# Editing a nanobody against PHIKZ186

A negatively charged glutamate stands out among the small and hydrophobic side chains on the β-strands of PHIKZ186, the target of this nanobody (VHH). Every structure and every effect on binding described here is computed, not measured.

Target sequence: MSIETTKKFIETHNLNEKVSMSDAGVFEIPDGLFEEVVLQPAGVTAEQYAQVHEGAGQLAAAVSYVFAEKAAPYMKENESIAELGYSYNAGGATVSGIIDRSGALVTVVDTKYKSSAMTDVVESVASFFEDVNS

Starting nanobody: QVQLVESGGGSVQAGGSLRLSCAASGSGFRFLIMGWYRQAPGKQRELVAAINSGGGTNYADFVKGRFTISRDNAKNTVYLQMNSLKPEDTAVYYCKAYVSPEDRPGVFYSYWGQGTQVTVSS

Predicted complex (target, then binder):
């Protein structure tokens, strides 16, 4: 059920259009995404963001899901790439992740951004990679 | 290039503690994620803990608060404090770093250490 919450969040914020995989294999996340999606709707500054708990976790999960979804076809087209990663700033904290050709996703986030949504994403995204090595 | 050197492995009794260190060498790189994986005989390599440059962490469920990952950014060194060790923790522990060259942001490389043995006896 919580993966469907993540998918809805992706749609609500048009994340598939906002983030992309470049031809060079860089997962591009626009500056200010955290502010737009998390801080502005919550009405807080970056200094107050410690009070924004659910939105930060939801964005981290959503970015990881879209990353994995776009990484799979990139790795299929680029067989020499063993791993891909991403990183972005979330109010002075760093959110990052790395995925291999099997779809084993490791996300690295501050404790306050941890969520069950992220756990569900990590468990779900391997299915994108079923034919990457075929 | 980047080289990773693990230290601190060894033998300890169940309930004991060990501190693993991984020193990264190589100038001109940003160390985005550093962490520890382990591999027990007959099992696949599995994540233990990871930390990013901003201090964010990931711990495997089996850690259950017993291990703590930390890093010294000035030394490009990552540590794994392992407390309340169990025989099930017996494995080769590998350091891993995911890095980007400072002059080519957006290009990423992974490096592995050679591993250090941890043996926990009952």
């Amino acid at each position: 059920m919580s993966i469907e919450t993540t998918k809805k969040f992706i749609e609500t914020h048009n994340l598939n259009e906002k983030v992309s995989m470049s031809d060079a294999g860089v997962f591009e996340i626009p500056d200010g995404l955290f502010e737009e999606v998390v801080l502005q709707p919550a009405g807080v500054t970056a200094e107050q963001y410690a009070q924004v708990h659910e939105g930060a976790g939801q964005l981290a999960a959503a970015v990881s899901y879209v990353f994995a979804e776009k990484a799979a076809p990139y790795m299929k087209e680029n067989e020499s790439i063993a791993e891909l990663g991403y990183s972005y700033n979330a109010g002075g904290a760093t959110v990052s992740g790395i995925i291999d050709r099997s779809g084993a996703l490791v996300t690295v986030v501050d404790t306050k951004y941890k969520s069950s949504a992220m756990t569900d994403v990590v468990e779900s995204v391997a299915s994108f990679f079923e034919d990457v090595n075929s | 290039q980047v080289q990773l050197v693990e230290s601190g492995g060894g033998s300890v009794q169940a309930g004991g503690s060990l501190r693993l260190s991984c020193a990264a060498s190589g100038s001109g790189f940003r160390f985005l994620i550093m962490g520890w994986y382990r591999q027990a005989p007959g099992k696949q390599r599995e994540l233990v803990a990871a930390i990013n440059s901003g201090g964010g962490t990931n711990y495997a469920d089996f850690v259950k608060g017993r291990f703590t990952i930390s890093r010294d950014n000035a030394k490009n060194t990552v540590y794994l404090q392992m407390n309340s060790l169990k025989p099930e923790d017996t494995a080769v522990y590998y350091c891993k770093a995911y890095v980007s060259p400072e002059d080519r942001p957006g290009v990423f490389y992974s490096y592995w250490g050679q591993g250090t043995q941890v043996t926990v006896s009952s």

Numbering runs sequentially along each chain and follows no antibody scheme. The glutamate, target Glu83, forms a salt bridge with binder Lys96 and a hydrogen bond with binder Ser110, both in CDR3. CDR2 lies against the target around Val108, and framework Leu47 rests on target Val106. Each design is made from and compared with the reference, the best sequence so far, initially the starting nanobody.

## 1. T57P, Y59F and Y98R

What happens with T57P and Y59F in CDR2 plus Y98R in CDR3? The combination is predicted to be severely damaging, leaving no reliable binding pose.

Binder Thr57 makes a main-chain hydrogen bond with the backbone of target Val109, which proline, lacking an amide hydrogen, could disrupt. Binder Tyr98 lies against target Gly85 and Ile98 and hydrogen-bonds to the Gly85 backbone, so arginine puts a charge where a ring sits. Binder Tyr59 has no consistent contact. No single edit can be blamed.

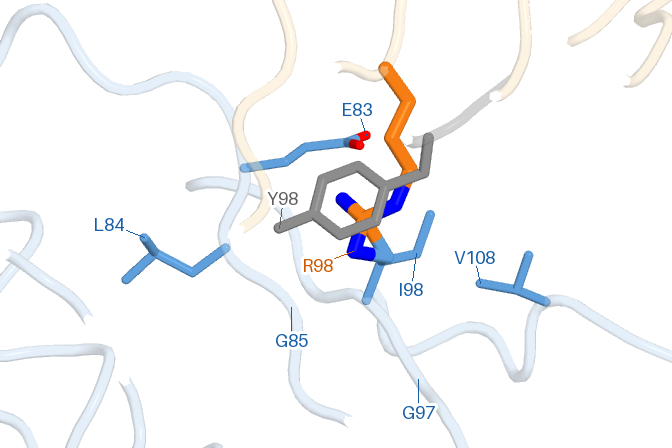
Y98R beside target Glu83, Gly85 and Ile98, with the old side chain gray, the new one orange and target residues blue. Each close-up shows one of several predicted models, with close polar atoms joined by dashes; the text follows the consensus of the predictions, so the two can differ.

## 2. S53H

Does the larger side chain of S53H matter in CDR2? It is predicted to be neutral, and the reference stays.

Serine and histidine both only graze target Thr94, suggesting a peripheral position with room for a ring but little for it to grip.

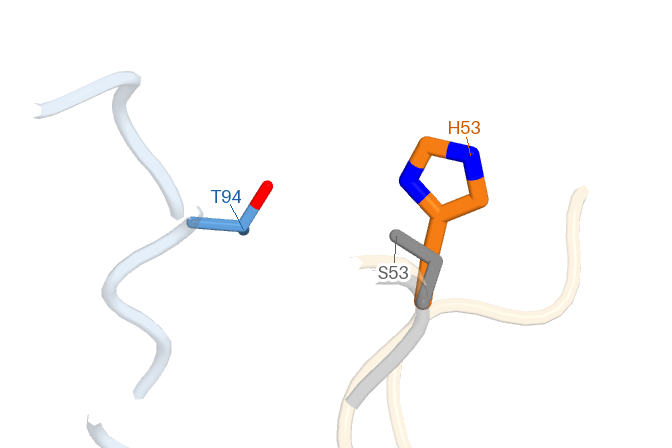
S53H beside target Thr94.

## 3. G54N, Y98F and S110D

How does G54N in CDR2 fare with Y98F and S110D in CDR3? This design greatly underperforms in silico and cannot be placed with confidence.

Phenylalanine lacks the hydroxyl that binder Tyr98 can offer the target backbone. Aspartate replaces a hydrogen-bond partner of target Glu83 with a like charge, probably repelling it. Binder Gly54 only brushes target Thr94, though its flexibility may matter.

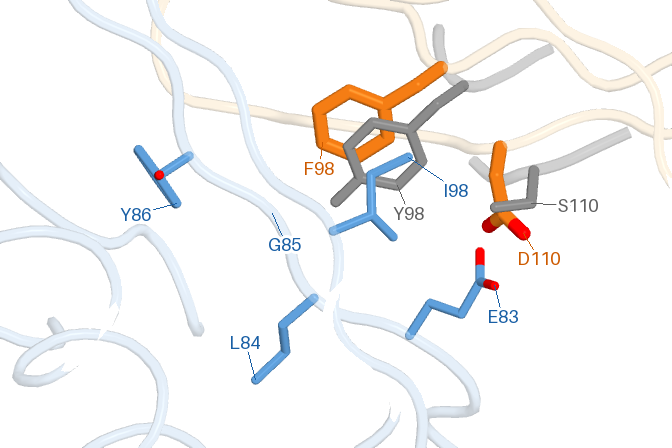
Y98F and S110D with target Glu83, Gly85 and Ile98.

## 4. N58G and Y98W

What if N58G removes a CDR2 side chain while Y98W enlarges one in CDR3? The pair is predicted to be deleterious, and its pose is uncertain.

Binder Asn58 hydrogen-bonds to the backbone of target Thr107 and leans on target Val108. Glycine has no side chain for either job, and tryptophan may fit the tyrosine's space poorly.

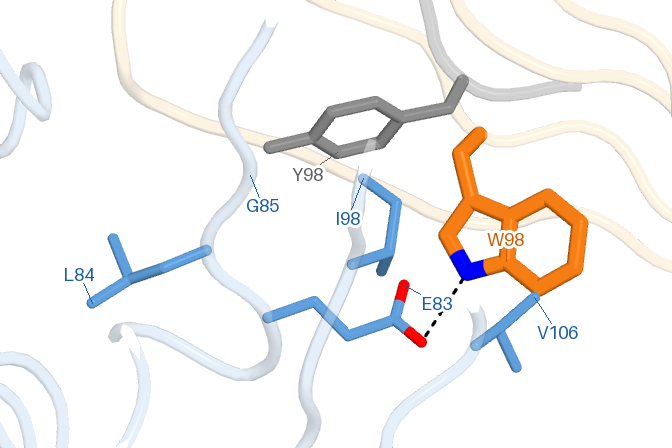
Y98W with target Glu83, Gly85, Ile98 and Val106.

## 5. G56Y

How does CDR2 respond to G56Y? The edit is predicted to be damaging.

Binder Gly56 skims target Val108, Val109 and Asp110, whereas the tyrosine variant has no dependable pose. The ring may crowd this spot, or the loop may need backbone angles that favor glycine.

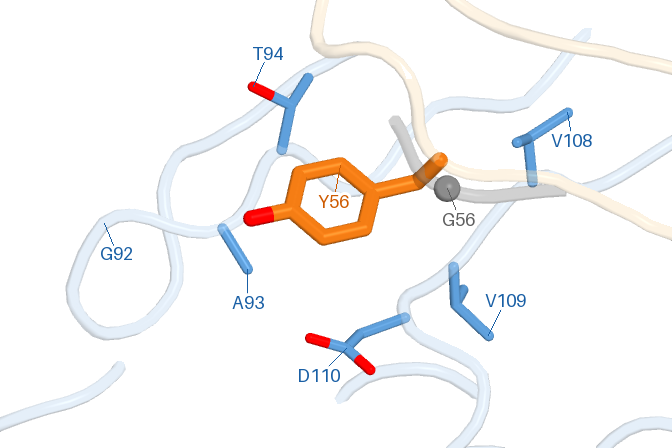
G56Y near target Thr94, Val108, Val109 and Asp110.

## 6. I33V, G56S and Y98D

What follows from one edit in each CDR, namely I33V, G56S and Y98D? Together they are predicted to be strongly deleterious, with no well-defined complex.

Binder Ile33 nestles against target Ser96, Gly97, Ile98 and Val108, and the shorter valine may fill that patch less well. Serine could restrict the CDR2 turn, while aspartate removes a ring and brings negative charge near target Glu83. Any of these could contribute.

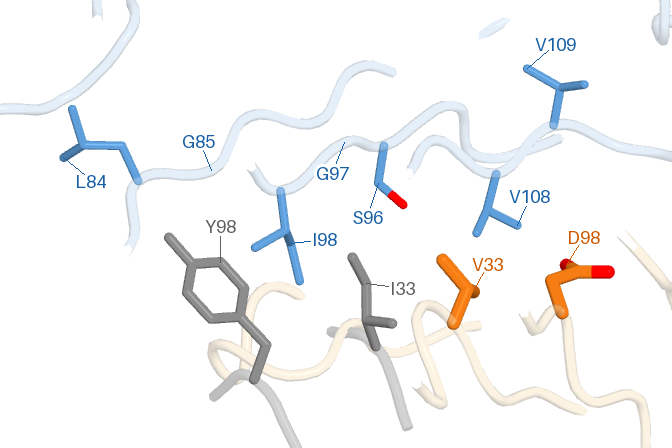
I33V and Y98D with target Gly85, Ser96, Ile98 and Val108.

## 7. I33N

What does I33N do alone in CDR1? It underperforms the reference in silico, and the binder's placement becomes unclear.

Asparagine is close to isoleucine in size but polar. Target Ile98 and Val108 offer its amide no side-chain hydrogen bonds, so this position appears to need hydrophobic character.

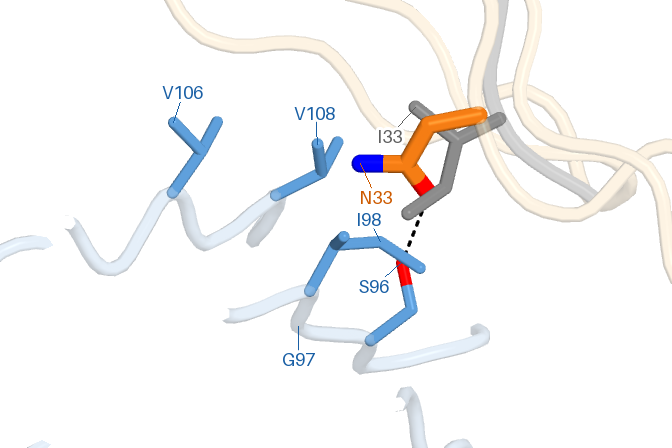
I33N facing target Ser96, Gly97, Ile98 and Val108.

## 8. L32N and V107A

What comes of pairing L32N in CDR1 with V107A in CDR3? The pair is predicted to be beneficial, and both edits enter the reference.

Binder position 32 has no stable contact before or after, while Ala107 gains a light touch on target Val26. Elsewhere, binder Asn58 now meets target Val106 and binder Phe108 meets target Leu84. Binder Ile33 loses target Gly97, and binder Tyr98 loses its packing and hydrogen bond with target Gly85. The interface may be settling differently, but neither edit can be credited alone.

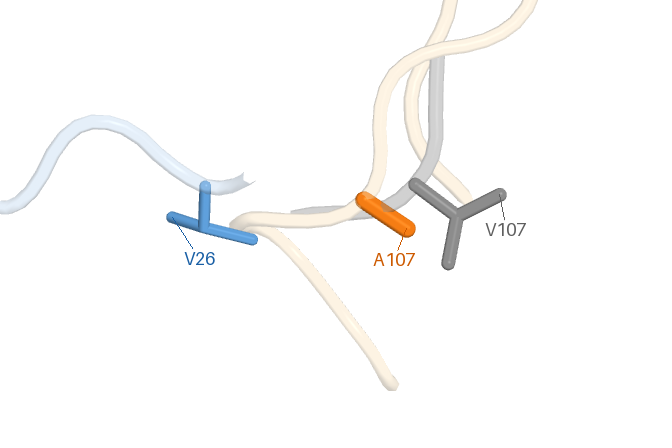
V107A beside target Val26.

## 9. N52S

What is the effect of shortening a polar CDR2 residue with N52S? It is predicted to be highly damaging, and no trustworthy pose remains.

Binder Asn52 fits against target Thr94 and Val108, hydrogen-bonds to their backbones and also bonds to target Ser96. An amide can donate and accept hydrogen bonds through separate atoms, and serine's short hydroxyl probably cannot span the same network.

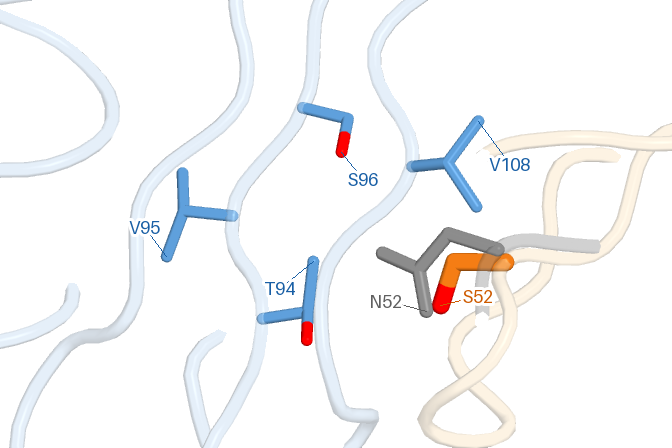
N52S among target Thr94, Val95, Ser96 and Val108.

## 10. P101D and G106Y

How do P101D and G106Y play out in CDR3? The design underperforms in silico.

Binder position 101 stays without a regular partner, and Tyr106 loses the glycine's faint contact with target Val26. Binder Asn58 and Phe108 also part from target Val106 and Leu84, respectively. Proline and glycine both shape loops, so an altered CDR3 conformation is a plausible cause.

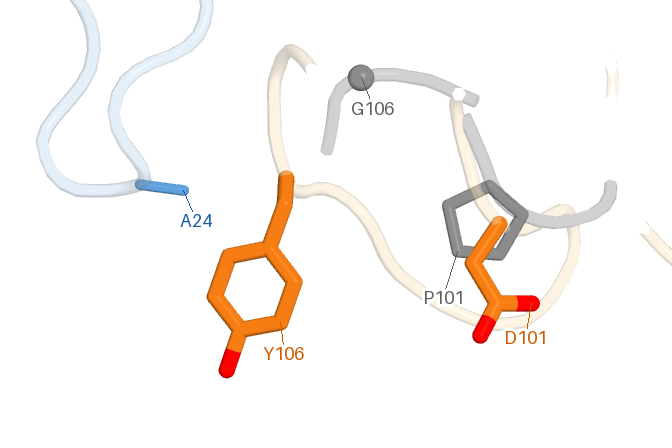
G106Y and P101D with target Ala24, the old binder superimposed on the new pose.

## 11. N52D, G54A and N58M

What if CDR2 takes N52D, G54A and N58M at once? The result is predicted to be severely deleterious, without a reliable pose.

Aspartate keeps the shape of binder Asn52, but its side chain cannot donate hydrogen bonds to target backbone carbonyls. Methionine could still cover target Val106 and Val108, yet lacks the amide that binder Asn58 offers the target Thr107 backbone. Alanine may stiffen the turn near target Thr94. These effects cannot be separated.

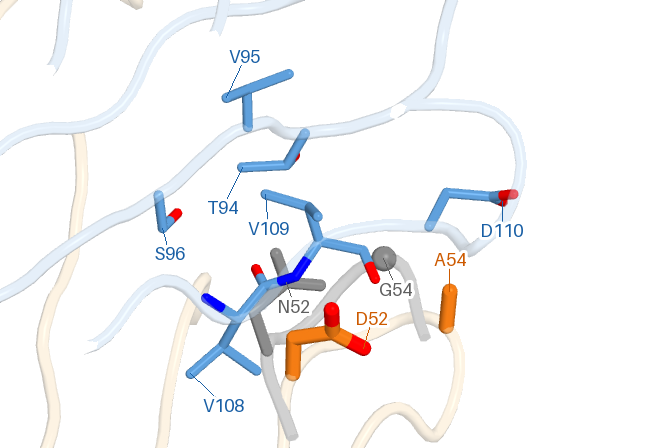
N52D and G54A with target Thr94, Ser96, Val108 and Asp110.

## 12. I33T and G56Q

Where do I33T in CDR1 and G56Q in CDR2 lead? The design underperforms by a wide margin in silico, and its placement is unresolved.

Threonine brings a hydroxyl to the spot where binder Ile33 covers target Ser96, Ile98 and Val108. Glutamine adds bulk where binder Gly56 passes close to the target. Both concerns echo designs 5 and 7.

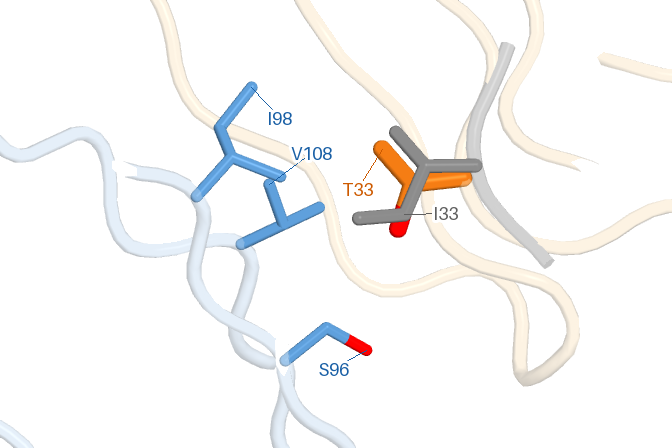
I33T with target Ser96, Ile98 and Val108, the variant superimposed on the earlier design's pose.

## 13. F108W

How does the larger ring of F108W fare in CDR3? It is predicted to be advantageous and joins the reference.

Binder Phe108 lies on target Leu84, Gly85 and Ile98. Tryptophan keeps Gly85 and Ile98 and exchanges Leu84 for target Tyr86, while binder Asn58 loses its packing against target Val108. A glycine leaves a strand's surface open, and the broad indole probably covers it more fully.

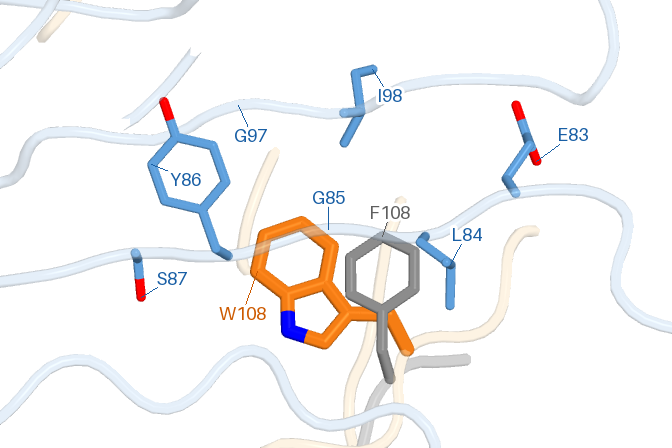
F108W over target Leu84, Gly85, Tyr86 and Ile98.

## 14. P105I, A107V and W108F

What happens in CDR3 when P105I accompanies the reversions A107V and W108F? The set is predicted to be strongly damaging.

Binder Ile105 picks up a glancing contact with target Val26 as position 107 loses its own, and binder Asn58 leaves target Val106. Binder Phe108 touches the same residues as the tryptophan. These modest shifts hardly explain so large a drop, although the smaller ring or the lost proline rigidity may contribute.

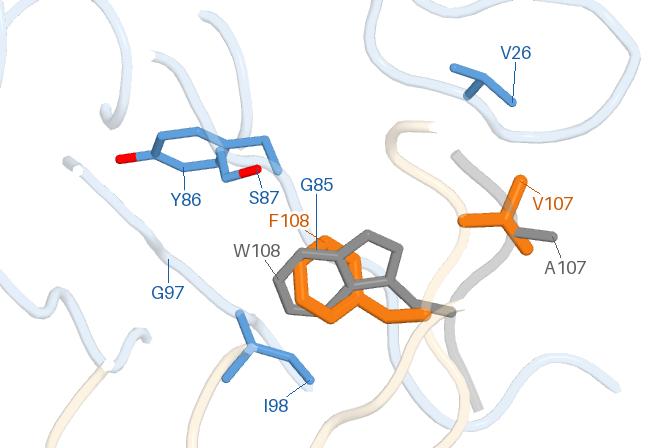
W108F and A107V with target Val26, Gly85, Tyr86 and Ile98.

## 15. E102R, R104G and A107V

What if A107V comes with E102R and R104G, also in CDR3? This design outperforms the reference in silico and replaces it.

Where binder Ala107 only grazes target Val26, valine sits against target Ala24, a reasonable hydrophobic match. Binder positions 102 and 104 have no lasting contacts before or after, but may alter the loop's shape or charge. Since A107V also appears in design 14, its value may depend on the surrounding loop.

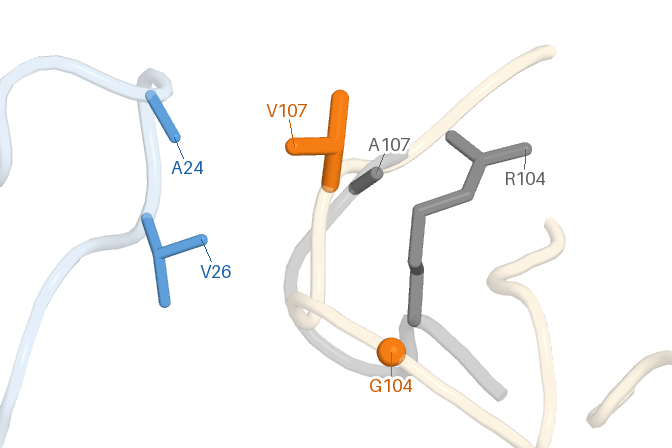
A107V and R104G with target Ala24 and Val26.

## The resulting nanobody

Design 15 is the best overall, greatly outperforming the start in silico with a confidently modelled interface. It carries L32N, E102R, R104G and F108W, with position 107 back at valine.

Final sequence: QVQLVESGGGSVQAGGSLRLSCAASGSGFRFNIMGWYRQAPGKQRELVAAINSGGGTNYADFVKGRFTISRDNAKNTVYLQMNSLKPEDTAVYYCKAYVSPRDGPGVWYSYWGQGTQVTVSS

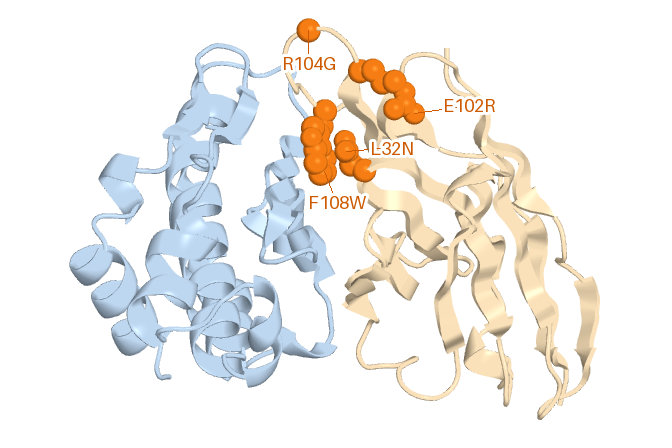
The whole final complex, with the target pale blue, the binder pale orange and side chains that differ from the start as orange spheres.

## What this target wants

The predictions favor a CDR2 that hydrogen-bonds to the target's backbone. Binder Asn52 is the clearest case, its amide bridging target Thr94, Ser96 and Val108. Binder Asn58 bonds to target Thr107, and the main chain of binder Thr57 to target Val109 and Lys114.

They also favor hydrophobic cover on the strands: binder Ile33 on target Val108, binder Leu47 on target Val106, and a broad aromatic, binder Trp108, across target Gly85, Tyr86 and Ile98. Target Glu83 is met by a positive charge and hydroxyl groups, supplied in the final model by binder Lys96, Tyr98 and Ser110.

The predictions argue against a polar residue at binder position 33, a shortened side chain at 52 and bulk at 56. Replacing binder Tyr98 or Asn58, placing an acid near target Glu83 and removing CDR3 prolines also look unfavorable, though that evidence comes only from combined edits.